A helix-borne leucine, ringed by nanobody side chains, sits at the centre of this site on the phosphocarrier protein HPr from Eubacteriales. All structures and binding effects here are model predictions, not experimental findings.

Target sequence: MTVRLQDPEGLHVRNAARIFAAAGDLNAKIRLCLGEKTARADHILELMAMEARAGDFIEIQACGEDAEQAVKTIAQILQK

Starting nanobody: QVQLQESGGGLVQAGGSLRLSCAASGSISYKHEKGWYRQAPGKEREFVAAIDNDGDTSYADSVKGRFTISRDNAKNTVYLQMNSLKPEDTAVYYCAVVRINYDVGLYWGQGTQVTVSS

This is the structural model for those sequences.
Amino acid sequence: MTVRLQDPEGLHVRNAARIFAAAGDLNAKIRLCLGEKTARADHILELMAMEARAGDFIEIQACGEDAEQAVKTIAQILQK
Amino acid sequence: QVQLQESGGGLVQAGGSLRLSCAASGSISYKHEKGWYRQAPGKEREFVAAIDNDGDTSYADSVKGRFTISRDNAKNTVYLQMNSLKPEDTAVYYCAVVRINYDVGLYWGQGTQVTVSS
Repeated sequence: MTVRLQDPEGLHVRNAARIFAAAGDLNAKIRLCLGEKTARADHILELMAMEARAGDFIEIQACGEDAEQAVKTIAQILQK
Repeated sequence: QVQLQESGGGLVQAGGSLRLSCAASGSISYKHEKGWYRQAPGKEREFVAAIDNDGDTSYADSVKGRFTISRDNAKNTVYLQMNSLKPEDTAVYYCAVVRINYDVGLYWGQGTQVTVSS
């Protein structure tokens, strides 16, 4: 699933921490992709390294028992 | 307030090894993730490695198998063992720490230069 990053400040430490917290509540392995850059949702420093900006399109990949819920939850965080 | 001081950088020949250290001052009880970034001249800063409080590690593809991140929680220190160094590894290496309990914060060190000669 690919979504547009809506936060006007892009991907910063606060929304990365929200992604991390949501990932910890889900039984799924979650990764975010921006072009060739990938980041594990459970590693805030990886998320920050993507340097995603407002309007960038981010692909959400999840596998595991909660994969569908994980994609929806992370998408909502990115689109707020 | 958390302050980070990197050490261990220097000049090394290709194929050599260096061990970087990052000592943290102040309270670290709220730290979650510690890691290293690097920035070569004329390039964007890039992720190198990270380790969380549970010991889970992550590495950039360009350094996997050559670099090892570790920590000593008793000394409030994170390490980066760099083996099989290449000229492409030449950069300023920055320590980074994320705190996510109570307050969310990202803290950086001042950087240490690593130069790998051919």

Numbering runs sequentially along each chain, with no antibody scheme. That leucine, target Leu45, initially meets binder Glu33, Tyr37, Phe47, Ala50, Ala96 and Val98. Every mutation is in the binder, and each variant is compared with the parent sequence, the best design so far, which it replaces only if it ranks higher.

Q: If I introduce Lys34→Ser in CDR1 with Asp52→Asn, Asp54→Arg and Thr57→Ile in CDR2, does binding go down?

A: No, predicted binding goes up, and this becomes the parent sequence. Asp52 had no steady contact, whereas Asn52 rests against target Phe20 and His43 and hydrogen-bonds to the Asp42 backbone. The other three only graze the target. Shedding negative charge near target Asp42 may help, though no mutation is tested alone.

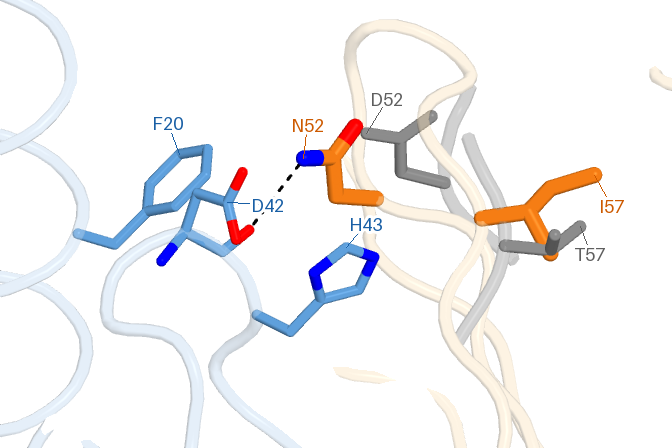
Asp52→Asn and Thr57→Ile by target Phe20, Asp42 and His43, with old side chains gray, new ones orange and target residues blue. Dashes in these pictures mark polar contacts in a single prediction; the text goes by what most predictions agree on, which may be fewer bonds.

Q: What is the expected effect of Glu33→His in CDR1 with Ala50→His in CDR2?

A: They are expected to diminish binding sharply. Glu33 hydrogen-bonded to the backbone of target Ile44 and Leu45, while His33 merely leans on Phe20 and Ile44. His50 picks up a bond to the target's Ile44 backbone, but binder Phe47 loses Leu45. Two rings may crowd this spot.

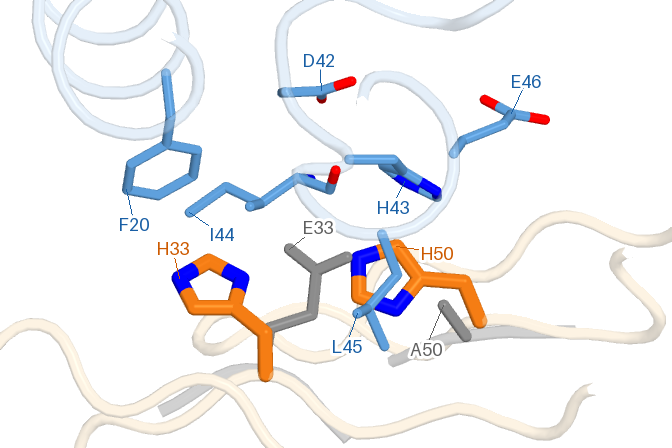
Glu33→His and Ala50→His near target Phe20, His43, Ile44 and Leu45.

Q: Would a variant with Asp56→Glu and Ser58→Tyr in CDR2, plus Ile100→Thr and Leu106→Ile in CDR3, hurt the binder's grip?

A: Yes, predicted binding weakens greatly, and no reliable pose emerges. In the parent sequence, Ser58 hydrogen-bonds to target Glu46, Ile100 covers Phe20 and Ile44, and Leu106 meets Val13. With no new contacts to inspect, the cause stays open.

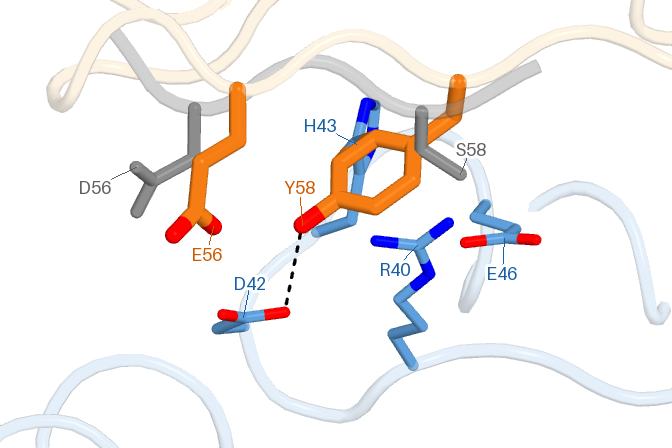
Ser58→Tyr and Asp56→Glu near target Arg40, Asp42, His43 and Glu46.

Q: Should I expect Ala50→Ser with Val98→Pro in CDR3 to leave binding intact, or change it?

A: Expect a change for the worse. Ser50 keeps target Leu45 and adds a hydrogen bond to His43. Pro98 retains Ile44 and Leu45 but loses Val13, and binder Val104 slips off target Val13 and Ala17. Proline may distort the loop covering this nonpolar patch.

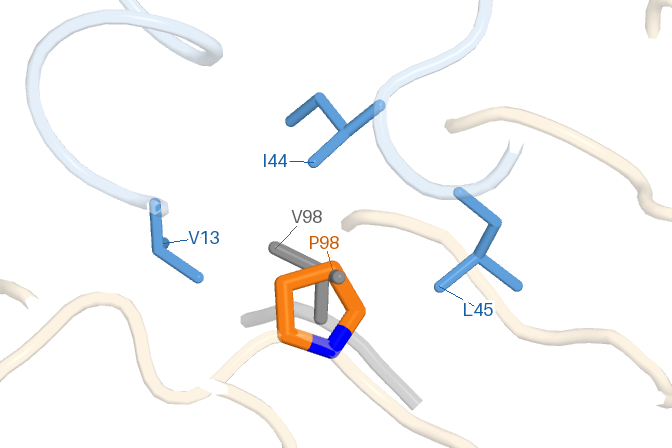
Val98→Pro beside target Val13, Ile44 and Leu45.

Q: If a variant carried Asn52→Trp, Asn53→Ser and Arg54→Leu in CDR2, plus Ile100→Pro, would it lose grip?

A: Yes, its modelled grip loosens drastically, leaving no trustworthy pose. Binder Asn52, Asn53 and Ile100 all touched target Phe20, and Asn52 also bonded to the Asp42 backbone. Replacing them together plausibly dismantles that corner of the interface.

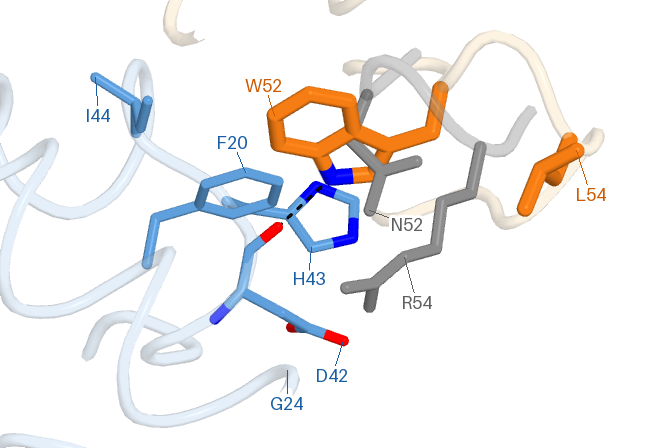
Asn52→Trp and Arg54→Leu near target Phe20, Gly24, Asp42 and His43.

Q: If I introduce Glu33→Ser and Ser58→Gln, does binding go down?

A: Yes, predicted binding drops, and the nanobody sits differently. Ser33 touches target Ala21 instead of the Ile44 and Leu45 backbone. Gln58 gives up the bond to target Glu46 and reaches the Ile44 backbone. Serine is probably too short to anchor the pose as glutamate does.

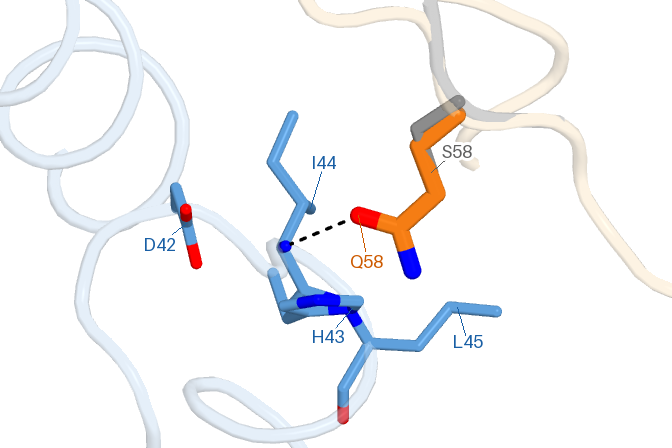
Ser58→Gln near target His43, Ile44 and Leu45, with the old binder laid onto the new pose.

Q: What is the expected effect of His32→Leu in CDR1 with Ser58→Leu?

A: They are expected to have little effect, so the parent sequence stays. Leu32 meets target Phe20 and Ile44, where histidine had no steady contact. Leu58 still touches target Arg40, His43 and Glu46 but cannot hydrogen-bond through its side chain. A gain and a loss may be cancelling.

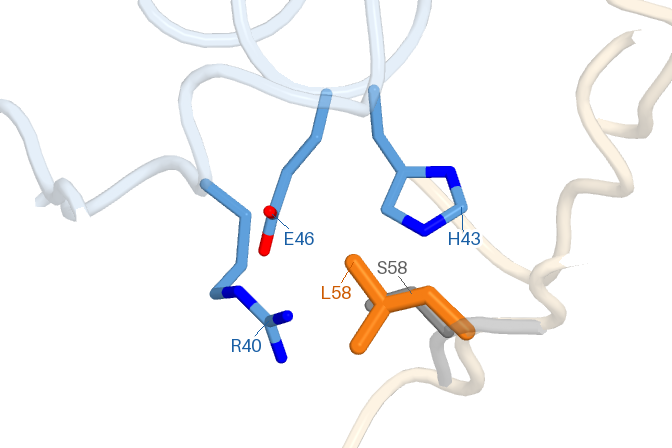
Ser58→Leu beside target Arg40, His43 and Glu46.

Q: Would a variant with Val98→Ala and Val104→Phe, both in CDR3, hurt the grip?

A: Yes, it is predicted to weaken binding. Ala98 keeps target Ile44 but no longer reaches Val13 or Leu45. Phe104 keeps target Ala17 and trades Val13 for Arg14. Both positions thus leave Val13, suggesting that the valines fit this surface better.

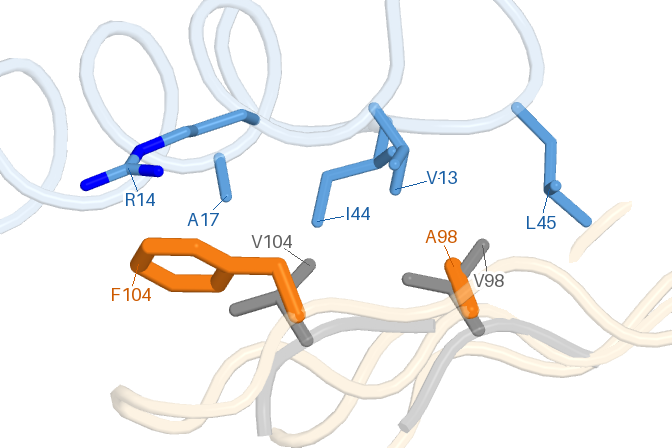
Val104→Phe and Val98→Ala near target Val13, Arg14, Ala17, Ile44 and Leu45.

Q: Should I expect Glu33→Leu with Ser58→Ala to leave binding intact, or change it?

A: Expect a large change for the worse, with no dependable pose. Neither new side chain can hydrogen-bond, so the links to the target's Ile44 and Leu45 backbone and to Glu46 cannot persist. Since an earlier variant tolerates leucine at 58, losing Glu33 is the likelier cause.

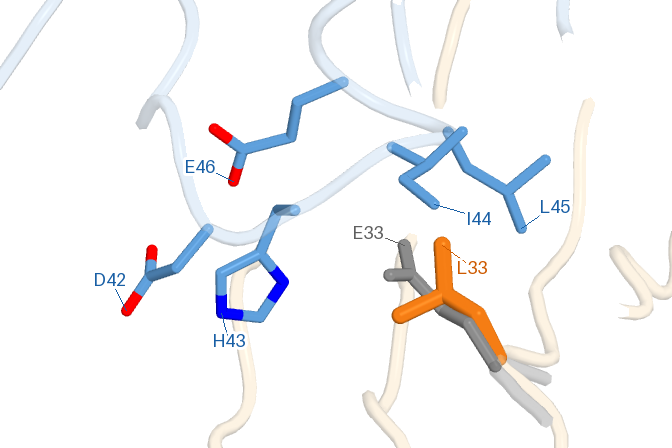
Glu33→Leu near target His43, Ile44 and Leu45.

Q: If a variant carried Tyr30→Arg and His32→Leu, both in CDR1, would it lose grip?

A: No, its predicted grip tightens, and it becomes the parent sequence. Leu32 adds a nonpolar contact with target Ile44, and binder Glu33 regains a hydrogen bond to target His43, although Glu33 and Ile100 stop nestling against Ile44. Position 30 has no steady contact before or after, so its share is unclear.

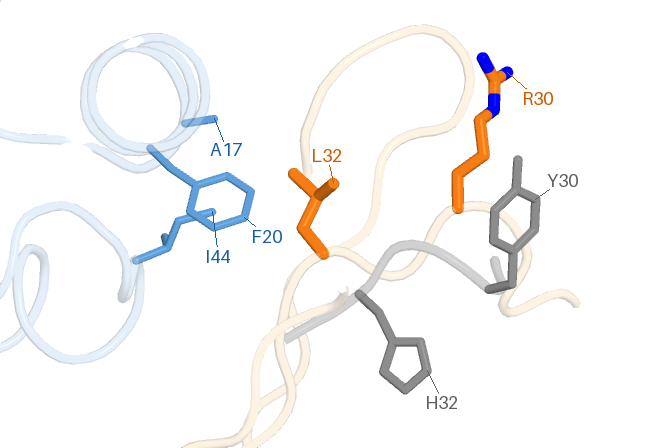
His32→Leu and Tyr30→Arg with target Ala17, Phe20 and Ile44.

Q: If I introduce Ala50→Tyr and Ile57→Met, does binding go down?

A: Yes, predicted binding drops steeply, and no convincing pose is found. Ala50 lay directly against target Leu45, while Ile57 only brushed Arg40 and His43. A tyrosine ring probably cannot fit where a methyl group sat.

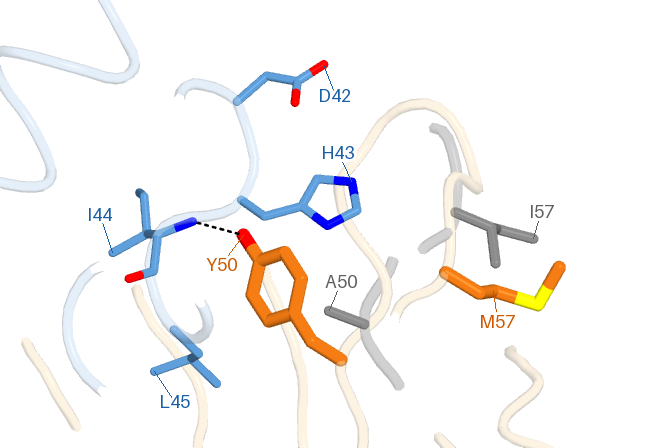
Ala50→Tyr and Ile57→Met near target Asp42, His43, Ile44 and Leu45.

Q: What is the expected effect of Ser34→Gly with Leu106→Asp?

A: They are expected to diminish binding severely, and the pose shifts. Asp106 forms a salt bridge with target Arg18 in place of leucine's contact with Val13, and Gly34 loses a faint touch on Leu45. Charge seems a poor substitute for nonpolar cover, though glycine may also loosen the binder.

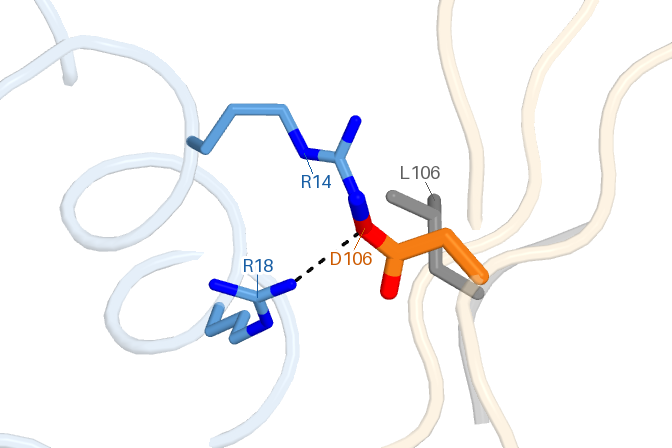
Leu106→Asp near target Arg14 and Arg18, with the old binder laid onto the new pose.

Q: Would a variant with Leu32→Glu and Glu33→Gln hurt the grip?

A: Yes, modelled binding is far weaker. Glu32 loses target Ile44. Gln33 bonds to the Ile44 backbone but drops the bonds to target His43 and the Leu45 backbone. A carboxylate can accept hydrogen bonds on both oxygens, which may be why the similarly sized amide falls short.

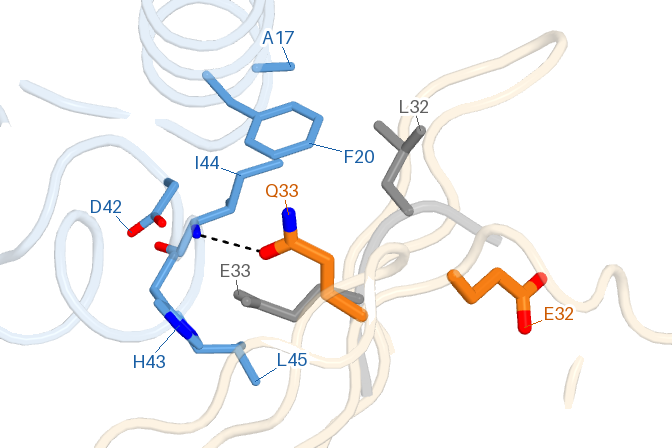
Glu33→Gln and Leu32→Glu near target Phe20, His43, Ile44 and Leu45.

Q: Should I expect Asn53→Phe, Arg54→Ala, Val104→His and Leu106→Ile to leave binding intact, or change it?

A: Expect it to become much worse. Phe53 keeps target Phe20, and Ala54 loses only glancing contacts. His104 just skims target Val13, where valine covered Val13, Arg14 and Ala17, and Ile106 moves from Val13 to Met48. Uncovering that helix is a plausible cause.

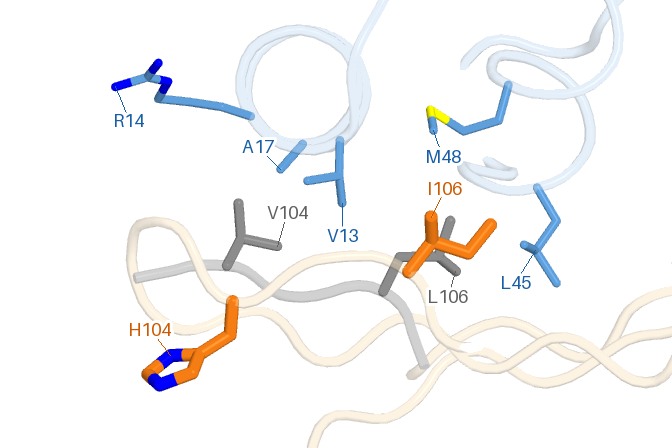
Val104→His and Leu106→Ile near target Val13, Arg14, Ala17 and Met48.

Q: If a variant carried Ala50→Ser and Asp56→Tyr, would it lose grip?

A: Yes, its predicted grip loosens greatly. Ser50 again bonds to target His43, while binder Glu33 loses its own bond there. Tyr56 removes a negative charge near target Asp42 but hardly engages Asp42 or His43. Serine may compete with Glu33, or tyrosine may be too bulky.

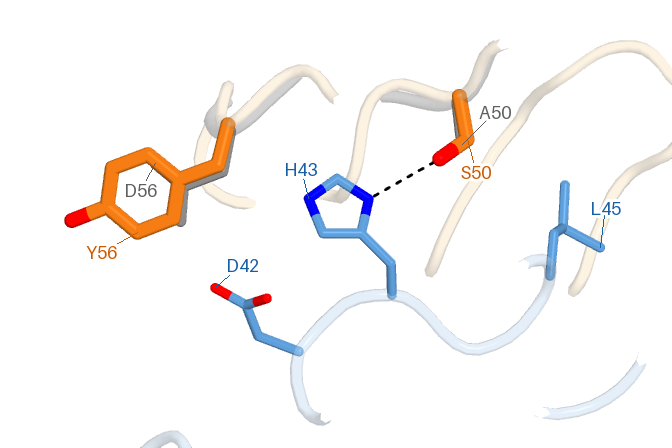
Ala50→Ser and Asp56→Tyr near target Asp42, His43 and Leu45.

Q: If I introduce Lys31→Ile in CDR1 with Asp56→Ser, does binding go down?

A: No, predicted binding goes up, giving a new parent sequence. Asp56 sat near the like charge of target Asp42, whereas Ser56 hydrogen-bonds to Arg40 and His43. A small, neutral, polar group seems to suit this spot. Position 31 makes no steady contact either way, but an indirect contribution is possible.

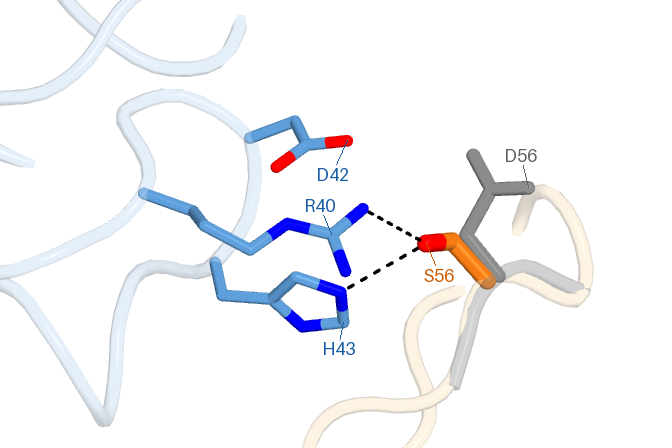
Asp56→Ser beside target Arg40, Asp42 and His43.

Q: What is the expected effect of Asn53→Ile with Arg99→Val in CDR3?

A: They are expected to enhance binding, and both are carried forward. Asn53 had come to only graze target Phe20, while Ile53 sits against the ring, a natural nonpolar pairing. Position 99 has no steady contact in either form. Binder Arg45 also gains a salt bridge with target Glu51, so the credit may be shared.

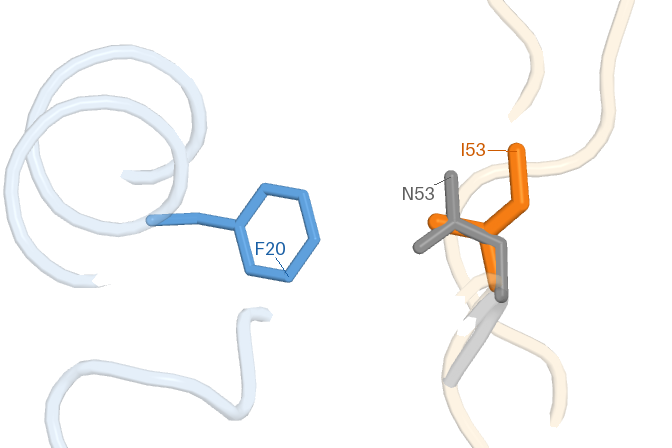
Asn53→Ile beside target Phe20.

Q: Would a variant with Asp103→Trp and Gly105→Met, both in CDR3, hurt the grip?

A: No, predicted binding holds roughly steady, and the parent sequence is kept. Trp103 gives up aspartate's salt bridge with target Arg14 for a light touch, and Met105, like glycine, only skims Val13. The contacts do not explain why losing the bridge costs so little.

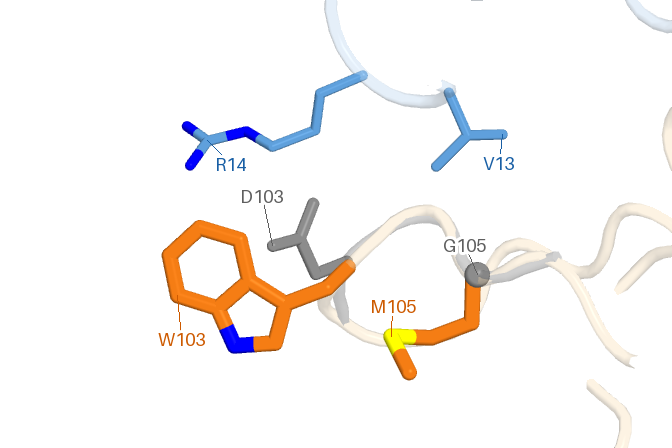
Asp103→Trp and Gly105→Met near target Val13 and Arg14.

The best design overall is the one made by adding Asn53→Ile and Arg99→Val. It ranks far above the starting nanobody, and its interface is predicted with confidence.

Final sequence: QVQLQESGGGLVQAGGSLRLSCAASGSISRILESGWYRQAPGKEREFVAAINIRGSISYADSVKGRFTISRDNAKNTVYLQMNSLKPEDTAVYYCAVVVINYDVGLYWGQGTQVTVSS

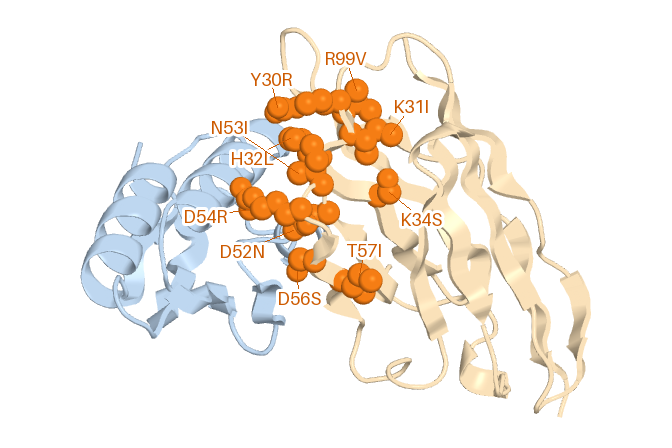
The whole final complex, target pale blue and binder pale orange, with side chains that differ from the start as orange spheres.

Because mutations always come in groups, the preferences at each position are inferences. At the centre, the predictions favor binder Glu33, hydrogen-bonded to target His43 and the backbone of Ile44 and Leu45. They also favor a small Ala50, which surrounds target Leu45 together with binder Tyr37, Phe47, Ala96 and Val98. Every variant that replaces Glu33 or Ala50 fares worse.

On the flanks, the predictions favor aliphatic side chains: Leu32 against target Ile44, Ile53 against Phe20, and Val98, Val104 and Leu106 over Val13. Near target Asp42 and His43 they favor compact, neutral hydrogen-bonding residues such as Asn52 and Ser56, with more latitude at position 58. They disfavor rings at binder positions 50 and 104, acidic residues at 32, 52, 56 and 106, proline at 98 or 100, and trading nonpolar cover of the target for a new salt bridge.